The target is bacterial Fumarase D.

Target sequence: MISERVSDAYVYGEICQAIGRAAVLLCKSGEPVTKEAIQVMLEIYWEQQNDDFMNVIYEKAINALD

Starting nanobody, numbered sequentially along the chain: QVQLQESGGGLVQAGGSLRLSCAASGSTSSIPAMGWYRQAPGKQRELVAAILRGGKRRYANSVKGRFTISRDNAANTVYLQMNSLKPEDTAVYYCNVWTLDDYGDGVQYWGQGTQVTVSS

Folding the sequences together gives this model.
Amino acid sequence: MISERVSDAYVYGEICQAIGRAAVLLCKSGEPVTKEAIQVMLEIYWEQQNDDFMNVIYEKAINALD
Amino acid sequence: QVQLQESGGGLVQAGGSLRLSCAASGSTSSIPAMGWYRQAPGKQRELVAAILRGGKRRYANSVKGRFTISRDNAANTVYLQMNSLKPEDTAVYYCNVWTLDDYGDGVQYWGQGTQVTVSS
Repeated sequence: MISERVSDAYVYGEICQAIGRAAVLLCKSGEPVTKEAIQVMLEIYWEQQNDDFMNVIYEKAINALD
Repeated sequence: QVQLQESGGGLVQAGGSLRLSCAASGSTSSIPAMGWYRQAPGKQRELVAAILRGGKRRYANSVKGRFTISRDNAANTVYLQMNSLKPEDTAVYYCNVWTLDDYGDGVQYWGQGTQVTVSS
């Protein structure tokens, strides 16, 4: 499905977009933007879908913030 | 739309235990996550623990091994078992829930807070 080189850059971009979405939503709600809060938001988005690619993205995004 | 009712706070000696409960009611067709935040005087509100509908749990490092979060999905109720309490755990504890709006964006609802005070 995803080529080796395109997959690396594309996957990184998707990770950043997922984290960015969570961070923007926390800012809009007036909540502190912390890695822990972002990780919970990513867990929520992960549970809301069952796409093999996005499962990998959310897992990597959460781990990147450890 | 969602109302949260907390209970279980109070005054306890260091080393003691408390159990917090929070029931969600109202327009609660789905609650992807429930959790607890706390805020000590002069500090920002911080995540203590969260539990997803699927059962996965996350904890702040400062409470890991001492606190246990659980939820009853049928009752829309979240619990926080707090063991081995320390004076540093003194704070107002807020129940919260995450829902999703019509666009799939997370929306949080907050309880009124319950005081937990741990004396030495």

All structures and binding effects here are computed estimates that would need confirming by experiment.

Does binding survive the nanobody changes Gly55Asn and Asp105Gln intact?

Result: No, it is predicted to weaken. In CDR3, Asp105 forms a salt bridge with target Arg21 and rests against Leu25. Neutral glutamine loses the bridge, a plausible cost, and only grazes Leu25. In CDR2, Asn55 gives up glycine's faint contact with target Glu47. The starting design remains the current lead.

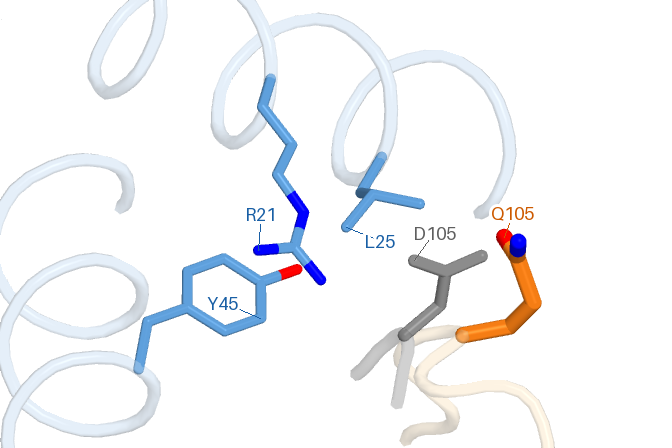
Asp105Gln near target Arg21, Leu25 and Tyr45, with the old side chain gray, the new one orange and target residues blue. Throughout, dashed lines are the polar contacts of just the one model drawn; the text follows the consensus of the predictions, so the two can differ.

Where does the Arg58Leu and Leu100Tyr variant land relative to the current lead?

Result: Far below it in predicted binding, with no reliable placement on the target. CDR2's Arg58 normally hydrogen-bonds to target Gln39, touches Val40 and forms a salt bridge with Glu43. Leucine can supply neither polar bond. The CDR3 change, beside target Gln48, may also contribute.

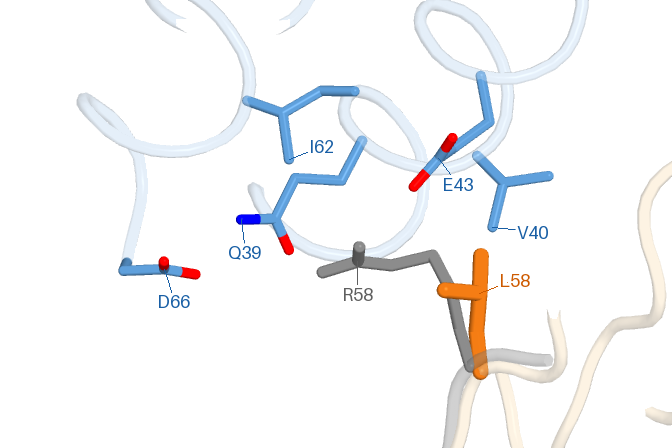
Arg58Leu, laid onto the earlier design's pose, with target Gln39, Val40 and Glu43.

How do Leu52Gly and Gly106Val affect the thermodynamic favourability of binding?

Result: It is predicted to go down. In CDR3, Val106 settles against target Met41, Ile44 and Tyr45, but CDR2 loses Leu52's contacts with target Glu43, Ile44 and Glu47. Target Glu47 also trades its hydrogen bond to the binder's Gly54 backbone for a salt bridge with Arg53. The CDR2 losses may outweigh the gains.

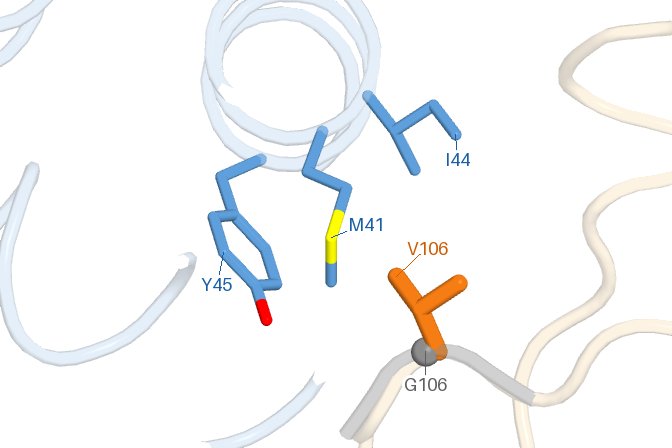
Gly106Val with target Met41, Ile44 and Tyr45.

Are Pro32Val and Leu100Tyr favourable changes for binding the target?

Result: No, the prediction is unfavourable. Valine in CDR1 touches target Ile44 as proline does, and tyrosine meets target Gln48 as leucine does. Framework Leu47 even gains contact with target Val40, so the contacts leave this decline unexplained.

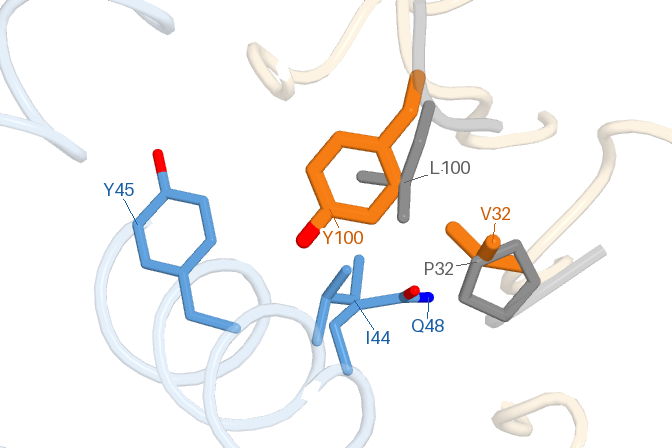
Pro32Val and Leu100Tyr with target Ile44, Tyr45 and Gln48.

Does binding come through Gly55Ser and Gly104Pro intact?

Result: No, modelled binding weakens. Ser55, like glycine, only brushes target Glu47. Gly104's backbone hydrogen-bonds to target Arg21, whereas Pro104 merely skims Arg21 and Tyr45. Proline's rigid ring may deny CDR3 the shape that bond requires.

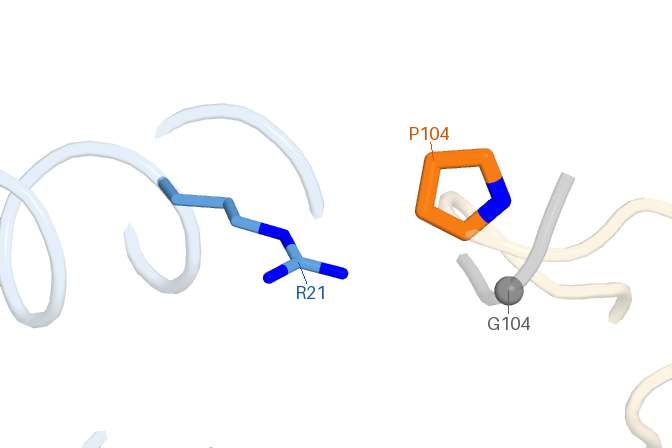
Gly104Pro beside target Arg21.

Where does the Leu52Ala and Gly54Asp variant stand against the current lead?

Result: Far below it in the prediction, and its position on the target is uncertain. Alanine has little of leucine's reach toward target Glu43, Ile44 and Glu47. Aspartate brings negative charge to where Gly54's backbone bonds to Glu47, so repulsion is also plausible.

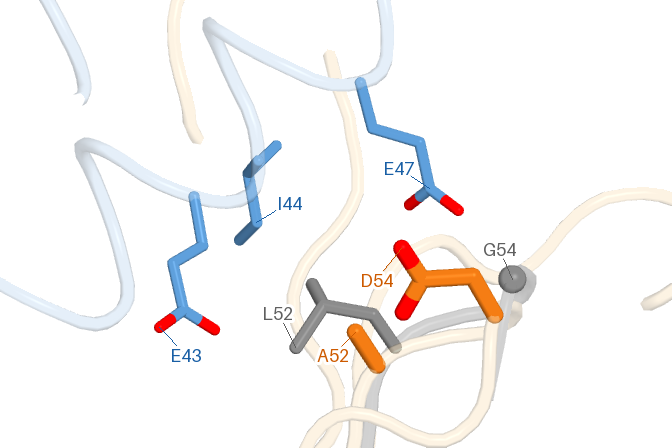
Leu52Ala and Gly54Asp with target Glu43, Ile44 and Glu47.

What do Ala50His and Leu52Gln do to the favourability of binding?

Result: It goes down in the model. Both new CDR2 side chains hydrogen-bond to target Glu43, and His50 keeps alanine's contact with Val40. However, Gln52 leaves target Ile44, Arg58 loses its bond to target Gln39, and Gly104's backbone switches from target Arg21 to Gln48. The new bonds seem not to repay this rearrangement.

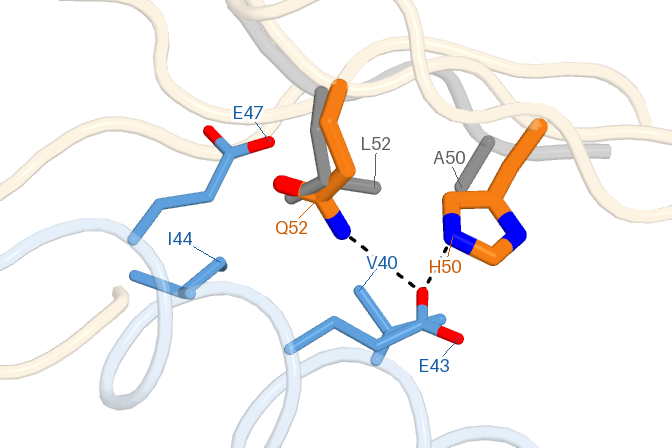
Leu52Gln and Ala50His with target Val40, Glu43, Ile44 and Glu47.

Would Arg53Ile and Arg58Tyr be favourable for binding?

Result: No, they are predicted to be unfavourable, and no dependable binding arrangement emerges. Arg53 only just reaches target Glu47 and Gln48, while Arg58 has the salt bridge to Glu43. Removing both positive charges probably suits this acidic surface poorly.

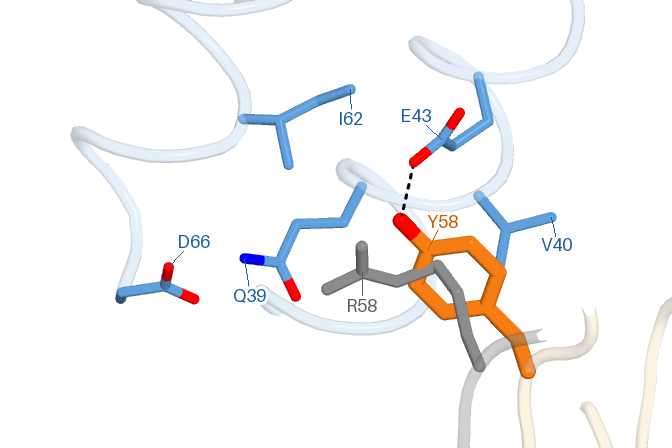
Arg58Tyr with target Gln39, Val40 and Glu43.

Does binding withstand Gly54Lys and Lys56Met?

Result: No, it is expected to weaken, and the model cannot place the variant with confidence. Methionine cannot reproduce Lys56's salt bridge with target Glu43. Lysine at 54 restores the net charge, but may disturb the backbone that bonds to target Glu47.

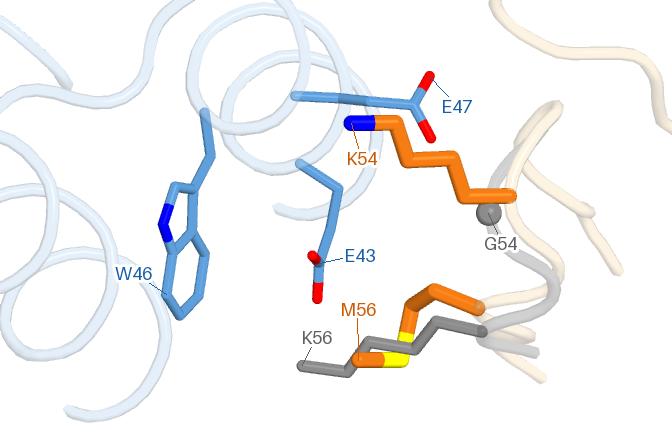
Lys56Met and Gly54Lys with target Glu43, Trp46 and Glu47.

Where does the Trp98Phe and Gly106Ile variant fall relative to the current lead?

Result: Far above it in predicted binding, so it becomes the current lead. Gly106 hardly reaches the target, whereas Ile106 nestles against target Met41, Ile44 and Tyr45 and makes a backbone hydrogen bond to Tyr45. Nearby in CDR3, Phe98 keeps tryptophan's contacts with target Val40 and Ile44 but leaves Met41. The smaller ring may make room for isoleucine to cover this hydrophobic patch, though their contributions cannot be separated.

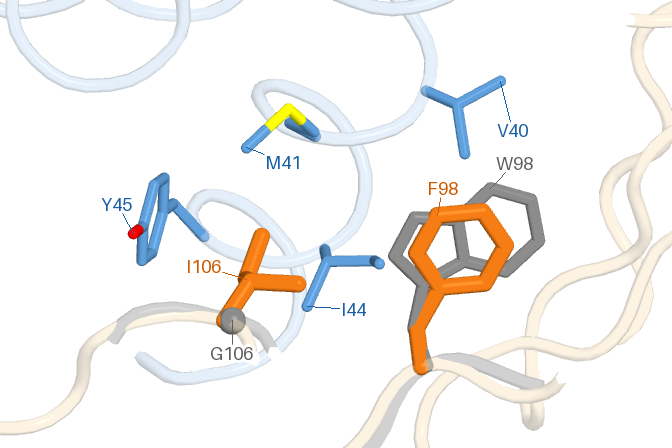
Trp98Phe and Gly106Ile with target Val40, Met41, Ile44 and Tyr45.

How is the favourability of binding affected by Leu52Thr and Leu100Tyr?

Result: It is predicted to go up, and both changes are carried forward. Thr52 keeps leucine's contact with target Glu43, leaves Ile44 and hydrogen-bonds to Glu47. Tyr100 replaces simple contact with target Gln48 by a hydrogen bond. Arg58 gains a salt bridge to target Asp66, while Asp105 loses its bridge to target Arg21. Threonine's hydroxyl may suit the acidic surroundings.

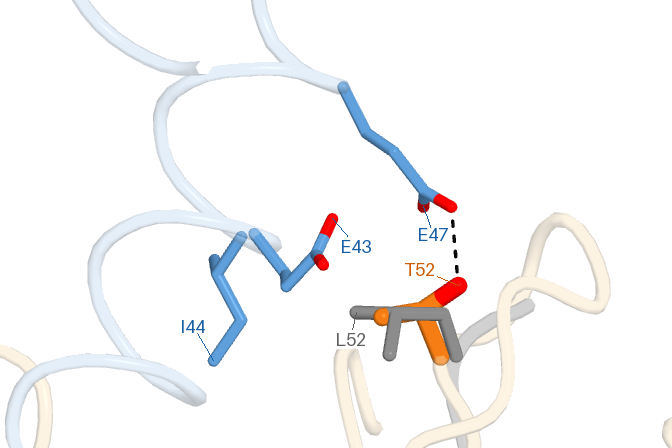
Leu52Thr with target Glu43, Ile44 and Glu47.

Are Pro32Gly and Tyr100Leu favourable for binding?

Result: Yes, the prediction is favourable, and this variant becomes the current lead. Gly32 retains only a trace of proline's contact with target Ile44. The restored Leu100 gives up the hydrogen bond to target Gln48 but lies against Ile44, Tyr45 and Gln48, and Gly104's backbone now bonds to target Tyr45. A more flexible CDR1 may let CDR3 sit closer.

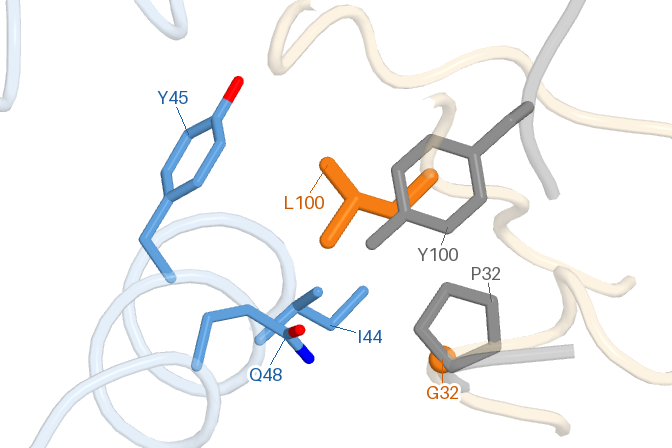
Tyr100Leu and Pro32Gly with target Ile44, Tyr45 and Gln48.

Does binding survive Gly54Tyr and Asp105Tyr intact?

Result: No, predicted binding weakens sharply. Tyr54 keeps the backbone bond to target Glu47 and leans against it, while Tyr105 touches target Leu25 as aspartate does. Although Thr52 and Arg53 gain contacts, Lys56 loses its bridge to target Glu43, Phe98 leaves target Ile44, and Leu100 leaves target Tyr45. The bulky rings may shift the whole fit.

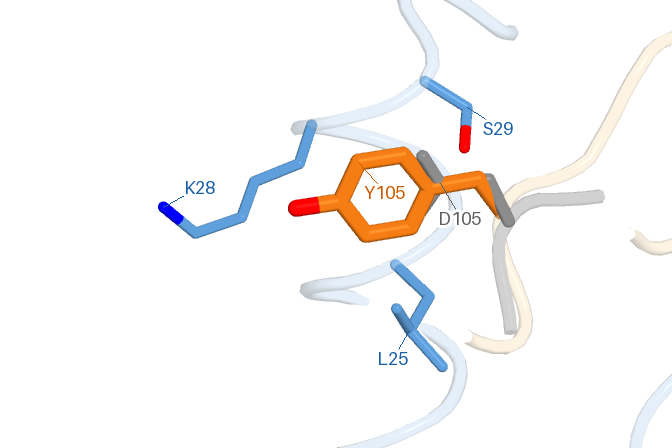
Asp105Tyr, with the old binder laid onto the new pose, near target Leu25, Lys28 and Ser29.

Where does the Lys56Asn and Ile106His variant land relative to the current lead?

Result: Far below it in modelled binding. Asn56 exchanges the salt bridge with target Glu43 for a hydrogen bond to Glu47. The more polar His106 holds none of isoleucine's contacts, and both Leu100 and Gly104 lose their hold on target Tyr45. New contacts from binder Phe98 and Val107 apparently cannot compensate.

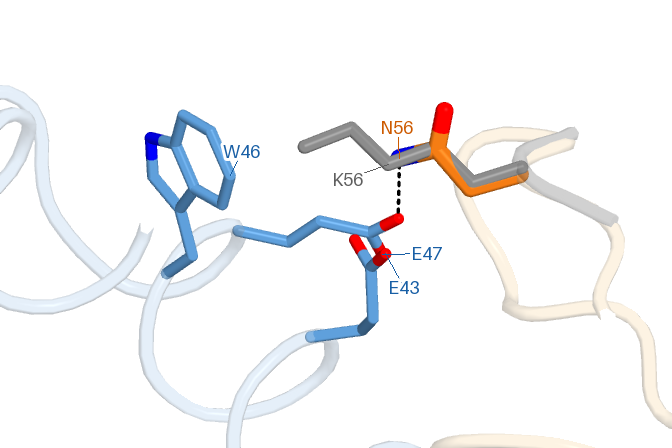
Lys56Asn with target Glu43, Trp46 and Glu47.

How do Ala33Leu and Gly54Asp affect the favourability of binding?

Result: It drops steeply in the prediction, with no trustworthy model of the complex. CDR1's Ala33 already touches target Ile44, so leucine may crowd it. Asp54 again puts negative charge where the lead binds target Glu47.

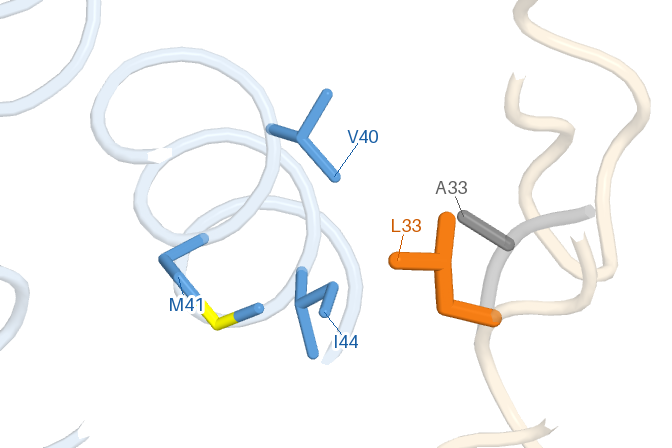
Ala33Leu with target Val40, Met41 and Ile44.

Would Arg58His and Phe98Leu favour binding?

Result: No, they are predicted to be strongly unfavourable. The shorter, mostly neutral His58 touches target Gln39 and Val40 but loses the hydrogen bond to Gln39 and the bridges to Glu43 and Asp66. Leu98 keeps target Ile44 but leaves Val40 and Met41. Either loss could matter.

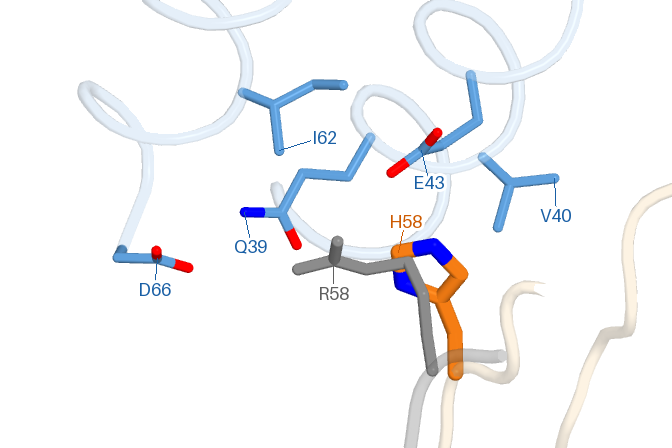
Arg58His with target Gln39, Val40, Glu43 and Asp66.

Does binding hold up under Thr52Leu and Ile106Val?

Result: No, computed binding weakens greatly. Leu52 spreads across target Glu43, Ile44 and Glu47 but lacks threonine's hydrogen bond. Val106, one carbon smaller than isoleucine, keeps target Met41 but loses Ile44 and Tyr45. Arg58's bridge to target Asp66 and Gly104's bond to target Tyr45 also disappear, suggesting that these similar-sized replacements upset the wider fit.

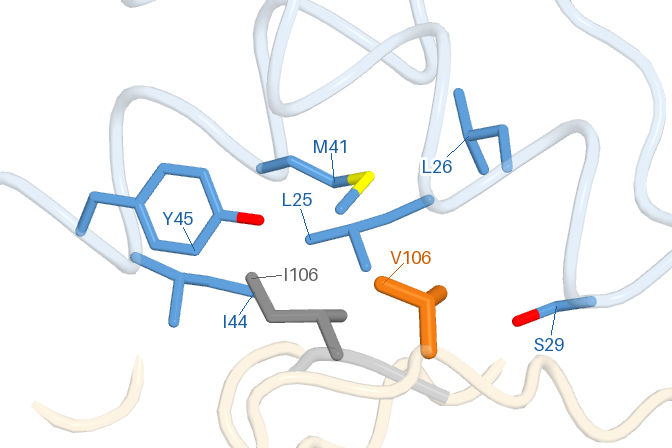
Ile106Val with target Met41, Ile44 and Tyr45.

The best design overall carries Pro32Gly, Leu52Thr, Trp98Phe and Gly106Ile. It is predicted to bind far better than the starting nanobody, with a confidently modelled interface.

Final sequence: QVQLQESGGGLVQAGGSLRLSCAASGSTSSIGAMGWYRQAPGKQRELVAAITRGGKRRYANSVKGRFTISRDNAANTVYLQMNSLKPEDTAVYYCNVFTLDDYGDIVQYWGQGTQVTVSS

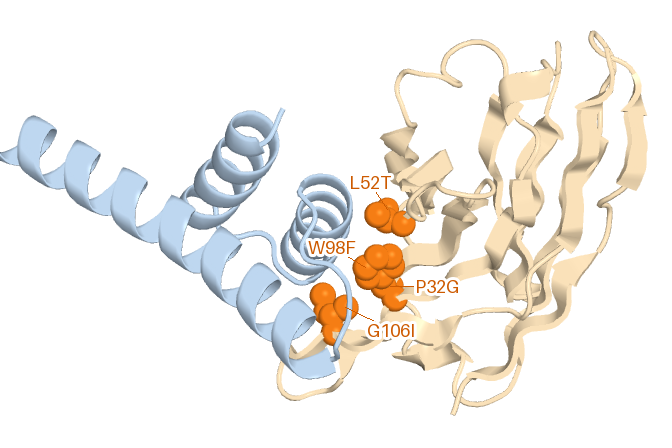
The final complex, with the target pale blue, the binder pale orange and side chains that differ from the start as orange spheres.

The predictions favour a binder that covers the target's helical patch of Val40, Met41, Ile44 and Tyr45 with closely fitting hydrophobic side chains: Phe98, Leu100 and Ile106, with little Ala33 alongside. For the neighbouring polar surface, they favour positive charge and hydrogen-bond donors. Binder Arg58 engages target Gln39, Glu43 and Asp66, Lys56 pairs with Glu43, and Thr52 and the Gly54 backbone bond to Glu47. Glycines at 32 and 104 also belong to the favoured fit.

Because every variant pairs two changes, the cautions about single positions are inferences. The predictions argue against removing the charge at 56 or 58, adding a bulky or charged side chain at 54, enlarging 33, stiffening 104, shrinking 52 to alanine or glycine, and replacing Ile106 with something smaller or more polar.